A nanobody against a bacterial DUF3303 domain-containing protein

The surface this nanobody covers on its target, a bacterial DUF3303 domain-containing protein, is part helix and part strand. Methionine, isoleucine and leucine side chains lie there among charged arginines, lysines and glutamates. All structures and effects on binding described here come from computer prediction, not from measurement.

The target sequence is: MRKIKLLWDFRGEDAKETAKHHTIHLKEFAQIENLSFHEIDIQEKNPMLFSAFITIDEKDMKTFRDALKPHRGELAD

The starting nanobody is: QLQLVESGGGLVQAGGSMRLSCAASRNTYFPYTGWHRQAPGKQRELVAKIVRRRIDYADSVKGRFTISRDNTKNTVYLQMNSLKVEDTAVYYCAARDFIEGTLYWGQGTQVTVSS

Predicted starting complex, target first:
């Protein structure tokens, strides 16, 4: 099964903390909806730009996309 | 801007084989990717597509052409075997992103099959 990373980008001084708070939301959503995922974390591009992300199976893409409205998606390994 | 870049076209004798490649300029998930072709004086036609996990082929190429993709390189391939003069066309790569549904096209690559 192909994996997809869904991402939310945050900019500014509070980007890291905002991304961290978003990961809590992602975990709660997956738990409440009883949905599986491979990974939830943040990633840094620079000190003023962080992303929160969730890696999921391609089959679940539409469910997560429609509910969570990610900013972008990448093909994951 | 996101771009699709085709490669691999050229001249080949009937009965021969050729492999086309299409690479995206950055890592973007495409639920739809495909190959189309346009022969002189004809309308552009679908050759092969991948929609998420489903693969479909035009009847005229079934059994001879294989579409595939490399999940690690964000690249789509068209393996063309048992080529016929009727396969002569400009081949275009197409892909659709899943956020806004924007359809992207490559510039096309010429495939010429000589008898």
């Amino acid at each position: 099964m192909r994996k997809i990373k869904l991402l939310w980008d945050f900019r500014g001084e509070d980007a890291k903390e905002t991304a961290k708070h978003h990961t809590i939301h992602l975990k709660e959503f997956a738990q409440i909806e009883n949905l599986s995922f491979h990974e939830i974390d943040i990633q840094e591009k620079n000190p003023m730009l962080f992303s929160a992300f969730i890696t999921i199976d391609e089959k679940d893409m539409k469910t997560f996309r429609d509910a969570l409205k990610p900013h972008r998606g990448e093909l994951a390994d | 801007q996101l771009q699709l870049v085709e490669s691999g076209g050229g001249l080949v004798q009937a009965g021969g084989s050729m492999r086309l490649s299409c690479a995206a300029s950055r890592n973007t998930y495409f639920p739809y990717t495909g190959w189309h072709r346009q022969a002189p004086g004809k309308q552009r036609e679908l050759v092969a597509k991948i929609v998420r996990r489903r693969i479909d082929y035009a009847d005229s190429v079934k059994g001879r052409f294989t579409i595939s993709r490399d999940n690690t390189k964000n690249t789509v391939y068209l393996q063309m075997n048992s080529l016929k003069v009727e396969d002569t066309a400009v081949y275009y790569c197409a892909a659709r992103d899943f956020i806004e549904g924007t359809l992207y096209w490559g510039q096309g690559t010429q495939v010429t099959v000589s008898s």

Numbering is sequential along each chain, with no antibody scheme. Each mutant is made from, and compared with, the best design so far, called the working design.

The first mutant changes isoleucine 99 to methionine in the binder's CDR3 loop, where Ile99 rests against target Pro70 and Arg72. Modelled in the complex, it is seemingly a weaker binder, so Ile99 stays. No reliable placement emerges, but a compact, branched side chain may suit this spot better than a flexible one.

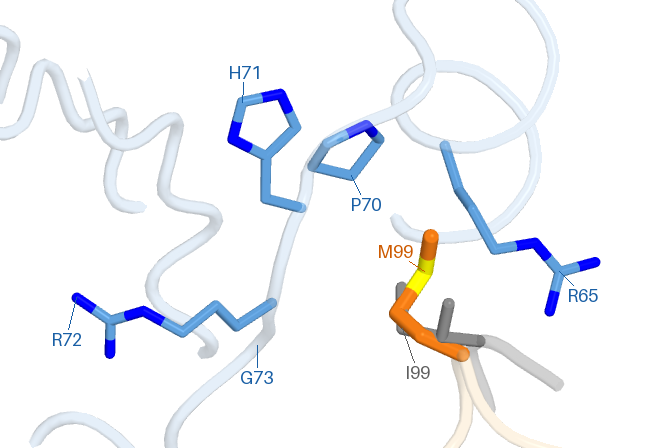
Isoleucine 99 to methionine beside target Pro70 and Arg72, with the old side chain gray, the new one orange and target residues blue. These views use one predicted model apiece and draw its polar contacts as dashes; the text goes by what most predictions agree on, which may be fewer bonds.

Valine 51 to aspartate alters a CDR2 residue with no steady target contact. The predicted grip tightens, and Asp51 enters the working design. The aspartate finds no steady partner either, and binder Asn71 loses its hydrogen bond to target Arg2, so the contacts do not explain the gain.

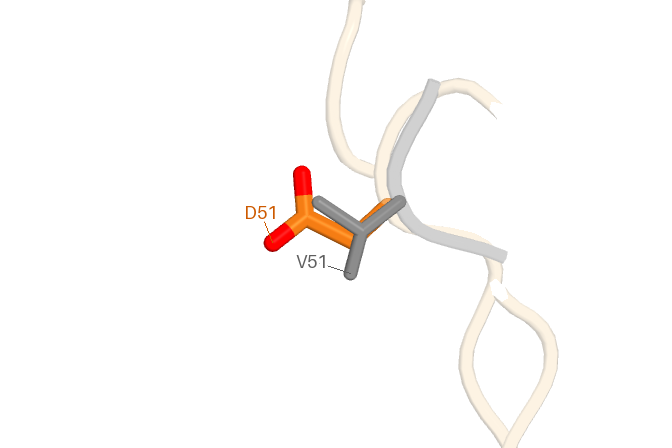
Valine 51 to aspartate, with no target residue near enough to draw.

Tyrosine 32 to glycine removes a CDR1 ring that makes no lasting contact with the target. Predicted affinity decreases sharply, and Tyr32 is kept. The mutant cannot be placed with confidence; perhaps the ring supports the loop, or glycine makes it too mobile.

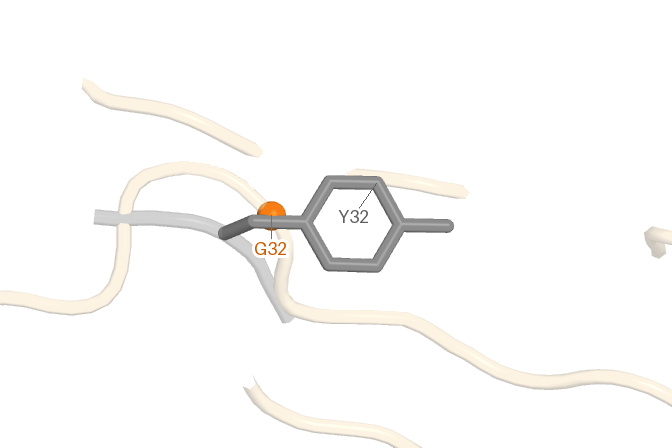
Tyrosine 32 to glycine, laid onto the earlier pose, with no target residue nearby.

Glutamate 100 to serine changes a CDR3 residue that also lacks a steady target partner. With serine in place, the binder is predicted to underperform the working design, which stands. Its position on the target is uncertain, and the contacts offer no reason.

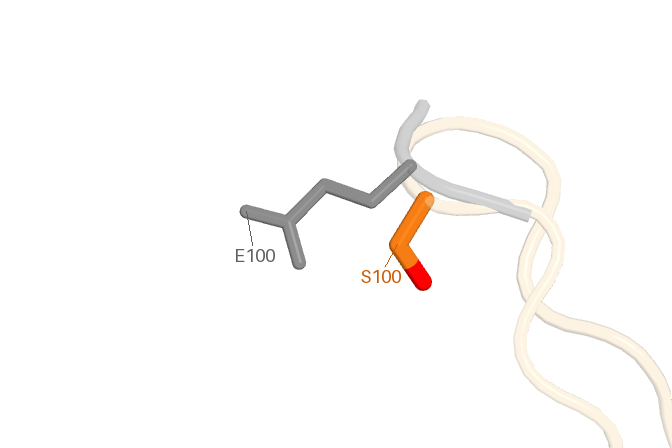
Glutamate 100 to serine, with no target residue in range.

Tyrosine 29 to arginine is paired with isoleucine 99 to valine. Binder Tyr29, in CDR1, lies against target Ile4, Glu58, Met61 and Glu74, with a hydrogen bond to Glu58 and a backbone-to-backbone one to Gly73. Binder Ile99 touches target Pro70, His71 and Arg72. The pair is expected to make binding far weaker and is dropped. No dependable complex forms, and the two effects cannot be separated here.

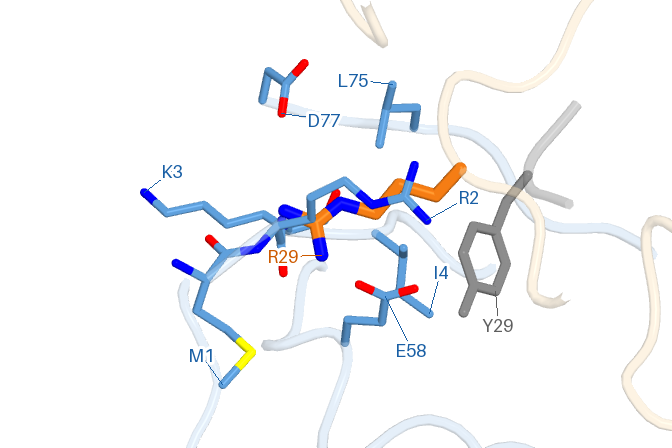
Tyrosine 29 to arginine, laid onto the earlier pose near target Arg2, Ile4 and Glu58.

Arginine 52 to tyrosine replaces a CDR2 charge that sits close to the like charge of target Lys62. As modelled, this mutant is seemingly a stronger binder, and it becomes the working design. Tyr52 lies against target Glu58 and Met61 and hydrogen bonds to the backbone of Glu58 and Lys59, while binder Asn27 gains a backbone-to-backbone bond with target Leu75. The replacement probably both relieves repulsion and covers the helix better.

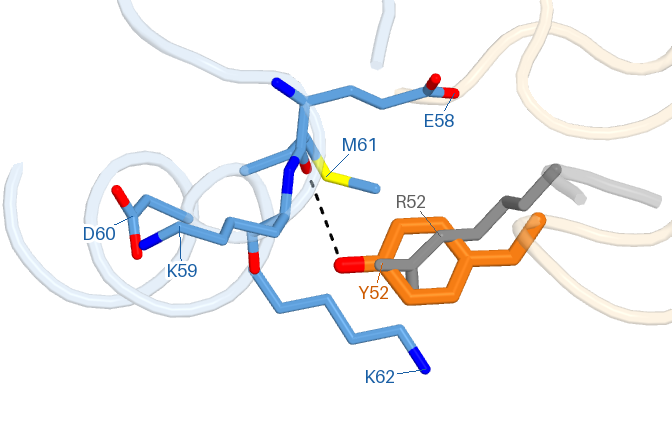
Arginine 52 to tyrosine beside target Glu58, Lys59, Met61 and Lys62.

Arginine 53 to histidine, in CDR2, comes with isoleucine 99 to valine. Arg53 only grazes target Met1 and Lys59, while Ile99 covers target Pro70, His71 and Arg72. The computed grip neither tightens nor loosens appreciably, and neither replacement is adopted. His53 remains peripheral, Val99 no longer reaches target Pro70, and binder Phe98 loses its backbone hydrogen bond to target Arg65. These changes may be minor or may offset each other.

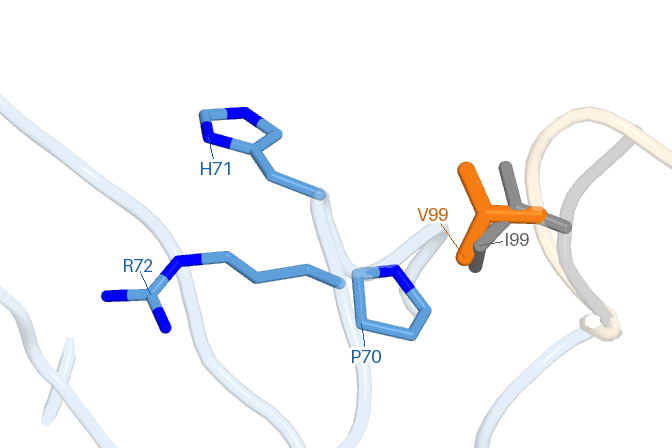
Isoleucine 99 to valine beside target Pro70, His71 and Arg72.

Tyrosine 52 to glycine removes the ring lying on target Glu58 and Met61, while threonine 102 to isoleucine changes a CDR3 residue without steady contact. Predicted affinity decreases, and both are set aside. Neither new residue engages the target, and binder Asn27 loses its backbone pairing with target Leu75. The missing ring is a plausible cause, though it is not tested alone.

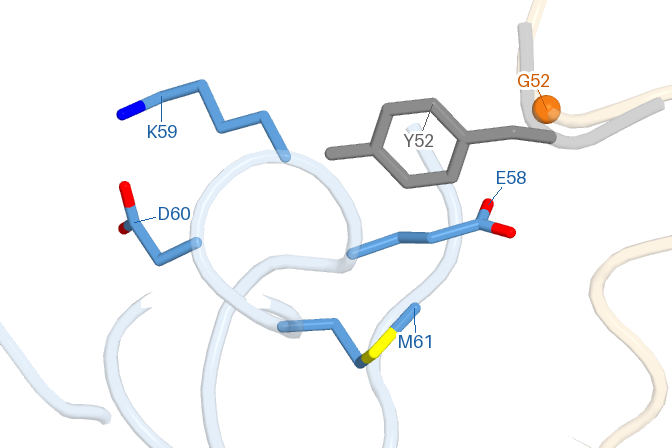
Tyrosine 52 to glycine beside target Glu58, Lys59 and Met61.

Tyrosine 29 to tryptophan enlarges a residue now surrounded by target Arg2, Ile4, Glu58, Met61, Gly73 and Glu74. This binder is predicted to underperform the working design by a wide margin. It has no convincing placement; the larger ring may fit poorly, and it lacks tyrosine's hydroxyl.

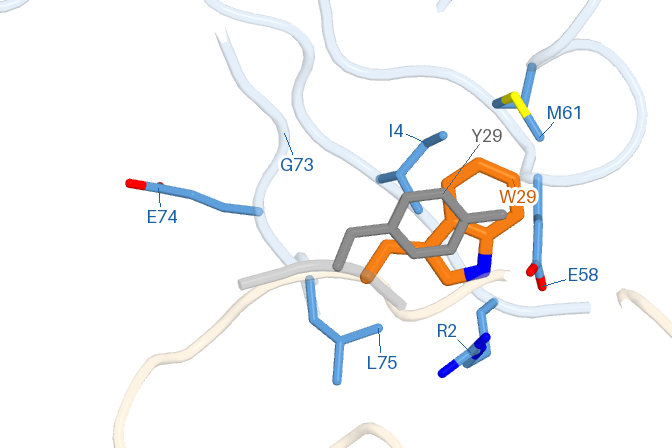
Tyrosine 29 to tryptophan, laid onto the earlier pose among target Ile4, Glu58 and Met61.

Tyrosine 29 to asparagine changes the same residue, together with phenylalanine 30 to glutamine. Binder Phe30 has a backbone hydrogen bond to target Arg2. The pair is expected to weaken binding greatly and is not kept. The bound arrangement is unresolved, but exchanging two rings for amides probably costs packing.

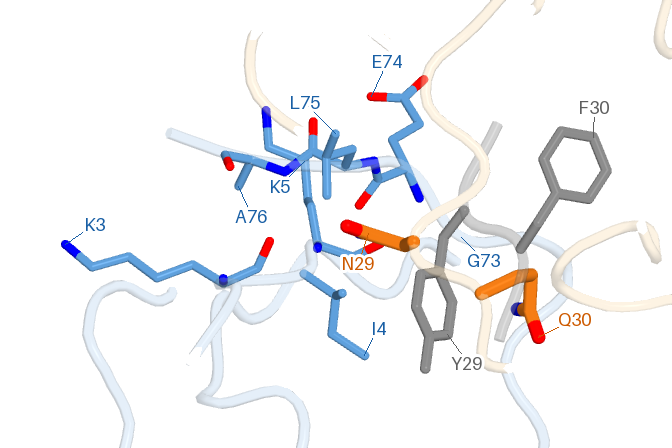
Tyrosine 29 to asparagine and phenylalanine 30 to glutamine, laid onto the earlier pose near target Ile4, Gly73 and Glu74.

Tyrosine 29 to leucine and isoleucine 99 to valine shrink the side chains facing target Glu58 and Pro70, respectively. In the model this is seemingly a much weaker binder, and the working design stands. No trustworthy pose results. Since Val99 is tolerated alongside His53, suspicion falls on leucine, which offers neither ring nor hydroxyl.

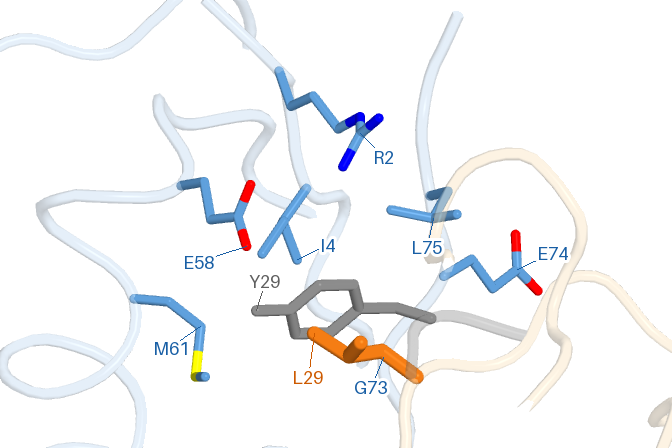
Tyrosine 29 to leucine among target Ile4, Glu58 and Met61.

Tyrosine 29 to phenylalanine removes only the hydroxyl, the group able to hydrogen bond to target Glu58. The predicted grip loosens greatly, and Tyr29 stays. Although the mutant's contacts cannot be read reliably, so small a change suggests that the hydroxyl's bond to the carboxylate helps fix the loop in place.

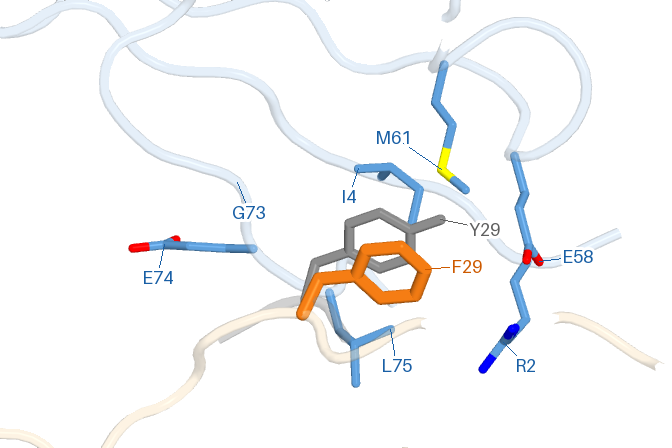
Tyrosine 29 to phenylalanine among target Ile4, Glu58 and Met61.

Tyrosine 29 to glutamine puts a flexible amide in place of the ring lying among target Ile4, Glu58 and Met61. Computed affinity decreases steeply relative to the working design. The binder finds no settled position, suggesting that a hydrogen bond donor without the ring is also insufficient.

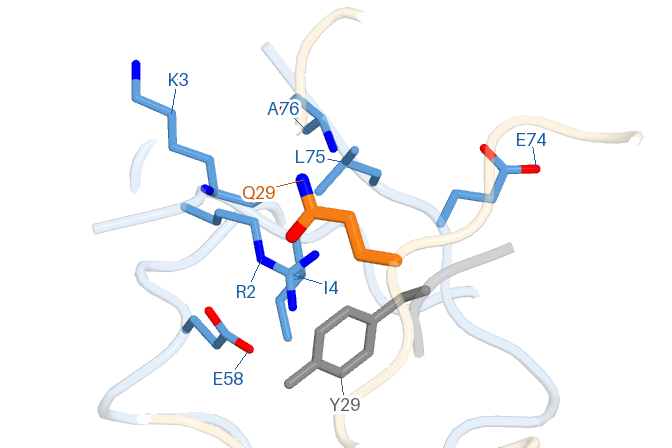
Tyrosine 29 to glutamine, laid onto the earlier pose near target Ile4, Glu58 and Glu74.

Asparagine 27 to isoleucine alters a CDR1 residue that touches target Leu75 and bonds to its backbone through both side chain and main chain. With isoleucine in place, the binder is predicted to fall far short of the working design. Ile27 keeps the main-chain bond and touches target Glu74, but the side-chain bond is gone. Binder Tyr29 also stops packing against target Gly73, and binder Phe30 loses its bond to target Arg2, so the amide may help align the whole loop.

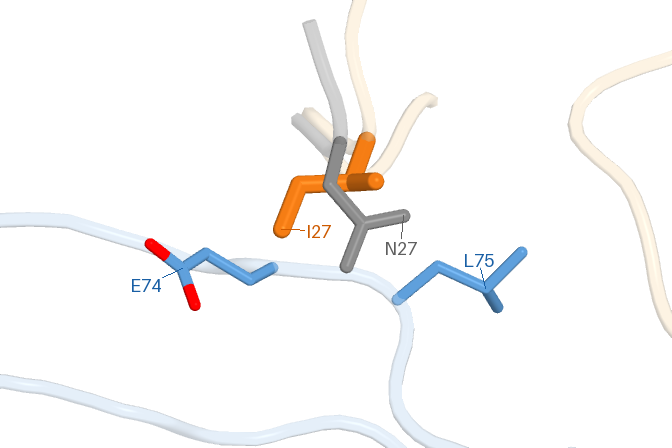
Asparagine 27 to isoleucine beside target Glu74 and Leu75.

Threonine 28 to arginine accompanies phenylalanine 30 to tyrosine in CDR1. Thr28 brushes target Gly73, Glu74 and Leu75, and Phe30 has its backbone bond to target Arg2. Adding both is expected to make binding weaker, and neither is retained. The new residues only skim the target, the Arg2 bond disappears, and binder Asn27 and Tyr29 lose packing against target Leu75 and Gly73, respectively. Added bulk at either position may displace the loop.

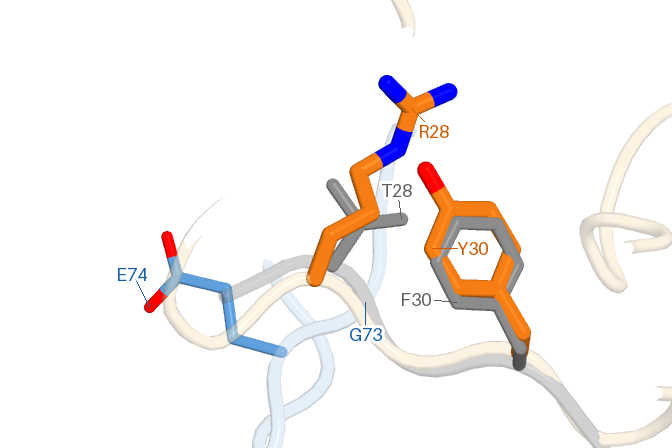
Threonine 28 to arginine and phenylalanine 30 to tyrosine near target Gly73 and Glu74.

Proline 31 to glutamate is combined with glutamate 100 to serine. Pro31, in CDR1, lightly touches target Arg2, Glu58 and Met61, while Glu100 has no steady contact. The modelled mutant is seemingly a stronger binder, and both replacements join the working design. Glu31 forms a salt bridge with target Arg65, which binder Ile99 now touches too, while Ser100 has no steady partner. Binder Phe30 loses its bond to target Arg2, and binder Tyr52 its bonds to the helix backbone. Because Ser100 alone fares worse in an earlier design, the salt bridge is the likelier source of the gain, though Glu31 is not tested alone.

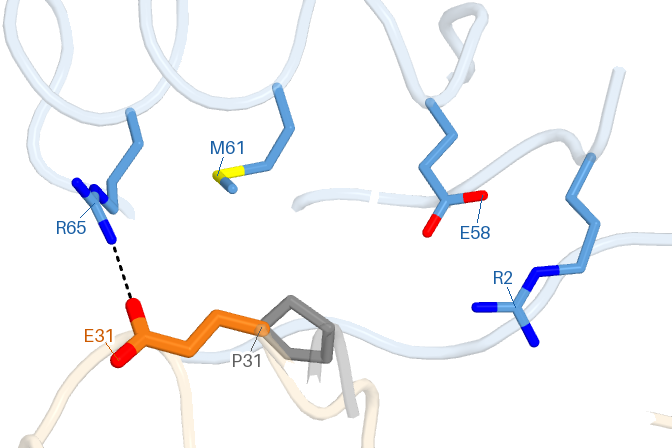
Proline 31 to glutamate near target Arg2, Glu58, Met61 and Arg65.

Tyrosine 32 to glycine is paired with tyrosine 52 to arginine. Tyr32 has no steady contact, whereas Tyr52 rests on target Glu58 and Met61. The predicted grip loosens, and both tyrosines stay. Gly32 makes no steady contact, and Arg52 reaches only target Glu58. Salt bridges from binder Glu31 to target Arg65 and from binder Arg69 to target Glu58 are lost, as is the contact of binder Phe98 with target Leu6. Either replacement may unsettle the binder's seating on the helix.

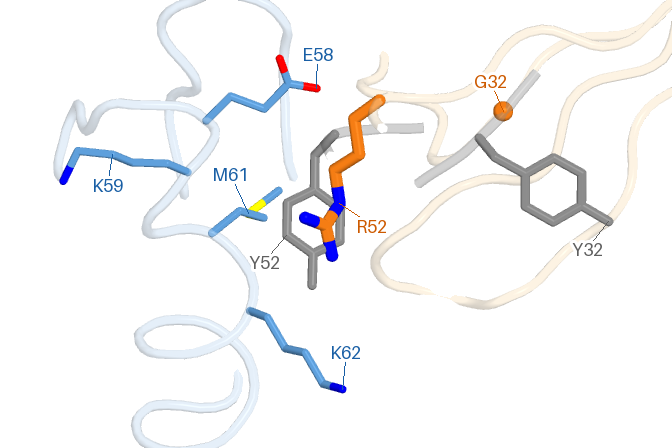
Tyrosine 52 to arginine and tyrosine 32 to glycine, with target Glu58, Met61 and Lys62.

The best design overall carries Glu31, Asp51, Tyr52 and Ser100. It is predicted to bind far better than the start, and its interface is modelled with moderate confidence.

Its sequence is: QLQLVESGGGLVQAGGSMRLSCAASRNTYFEYTGWHRQAPGKQRELVAKIDYRRIDYADSVKGRFTISRDNTKNTVYLQMNSLKVEDTAVYYCAARDFISGTLYWGQGTQVTVSS

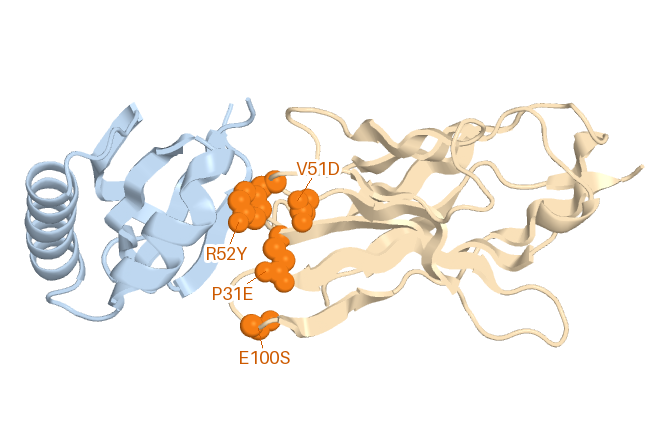
The final complex, with the target pale blue, the binder pale orange and side chains that differ from the start as orange spheres.

Above all, the predictions favor tyrosine at binder position 29, its ring against target Ile4 and Met61 and its hydroxyl at target Glu58. They also favor asparagine at 27 for the backbone of target Leu75, tyrosine at 52 against the helix, and probably an acidic side chain at 31 facing target Arg65. In CDR3, Ile99 covers target Pro70 through Arg72, and Phe98, never varied, lies over target Leu6, Met61 and Arg65. Aspartate at binder position 51 is favored for reasons the contacts do not show. The predictions disfavor every tested substitute for the binder's Tyr29, even phenylalanine, along with isoleucine at 27, methionine at 99, glycine at 32, larger residues at 28 and 30 together, and arginine at 52 beside target Lys62.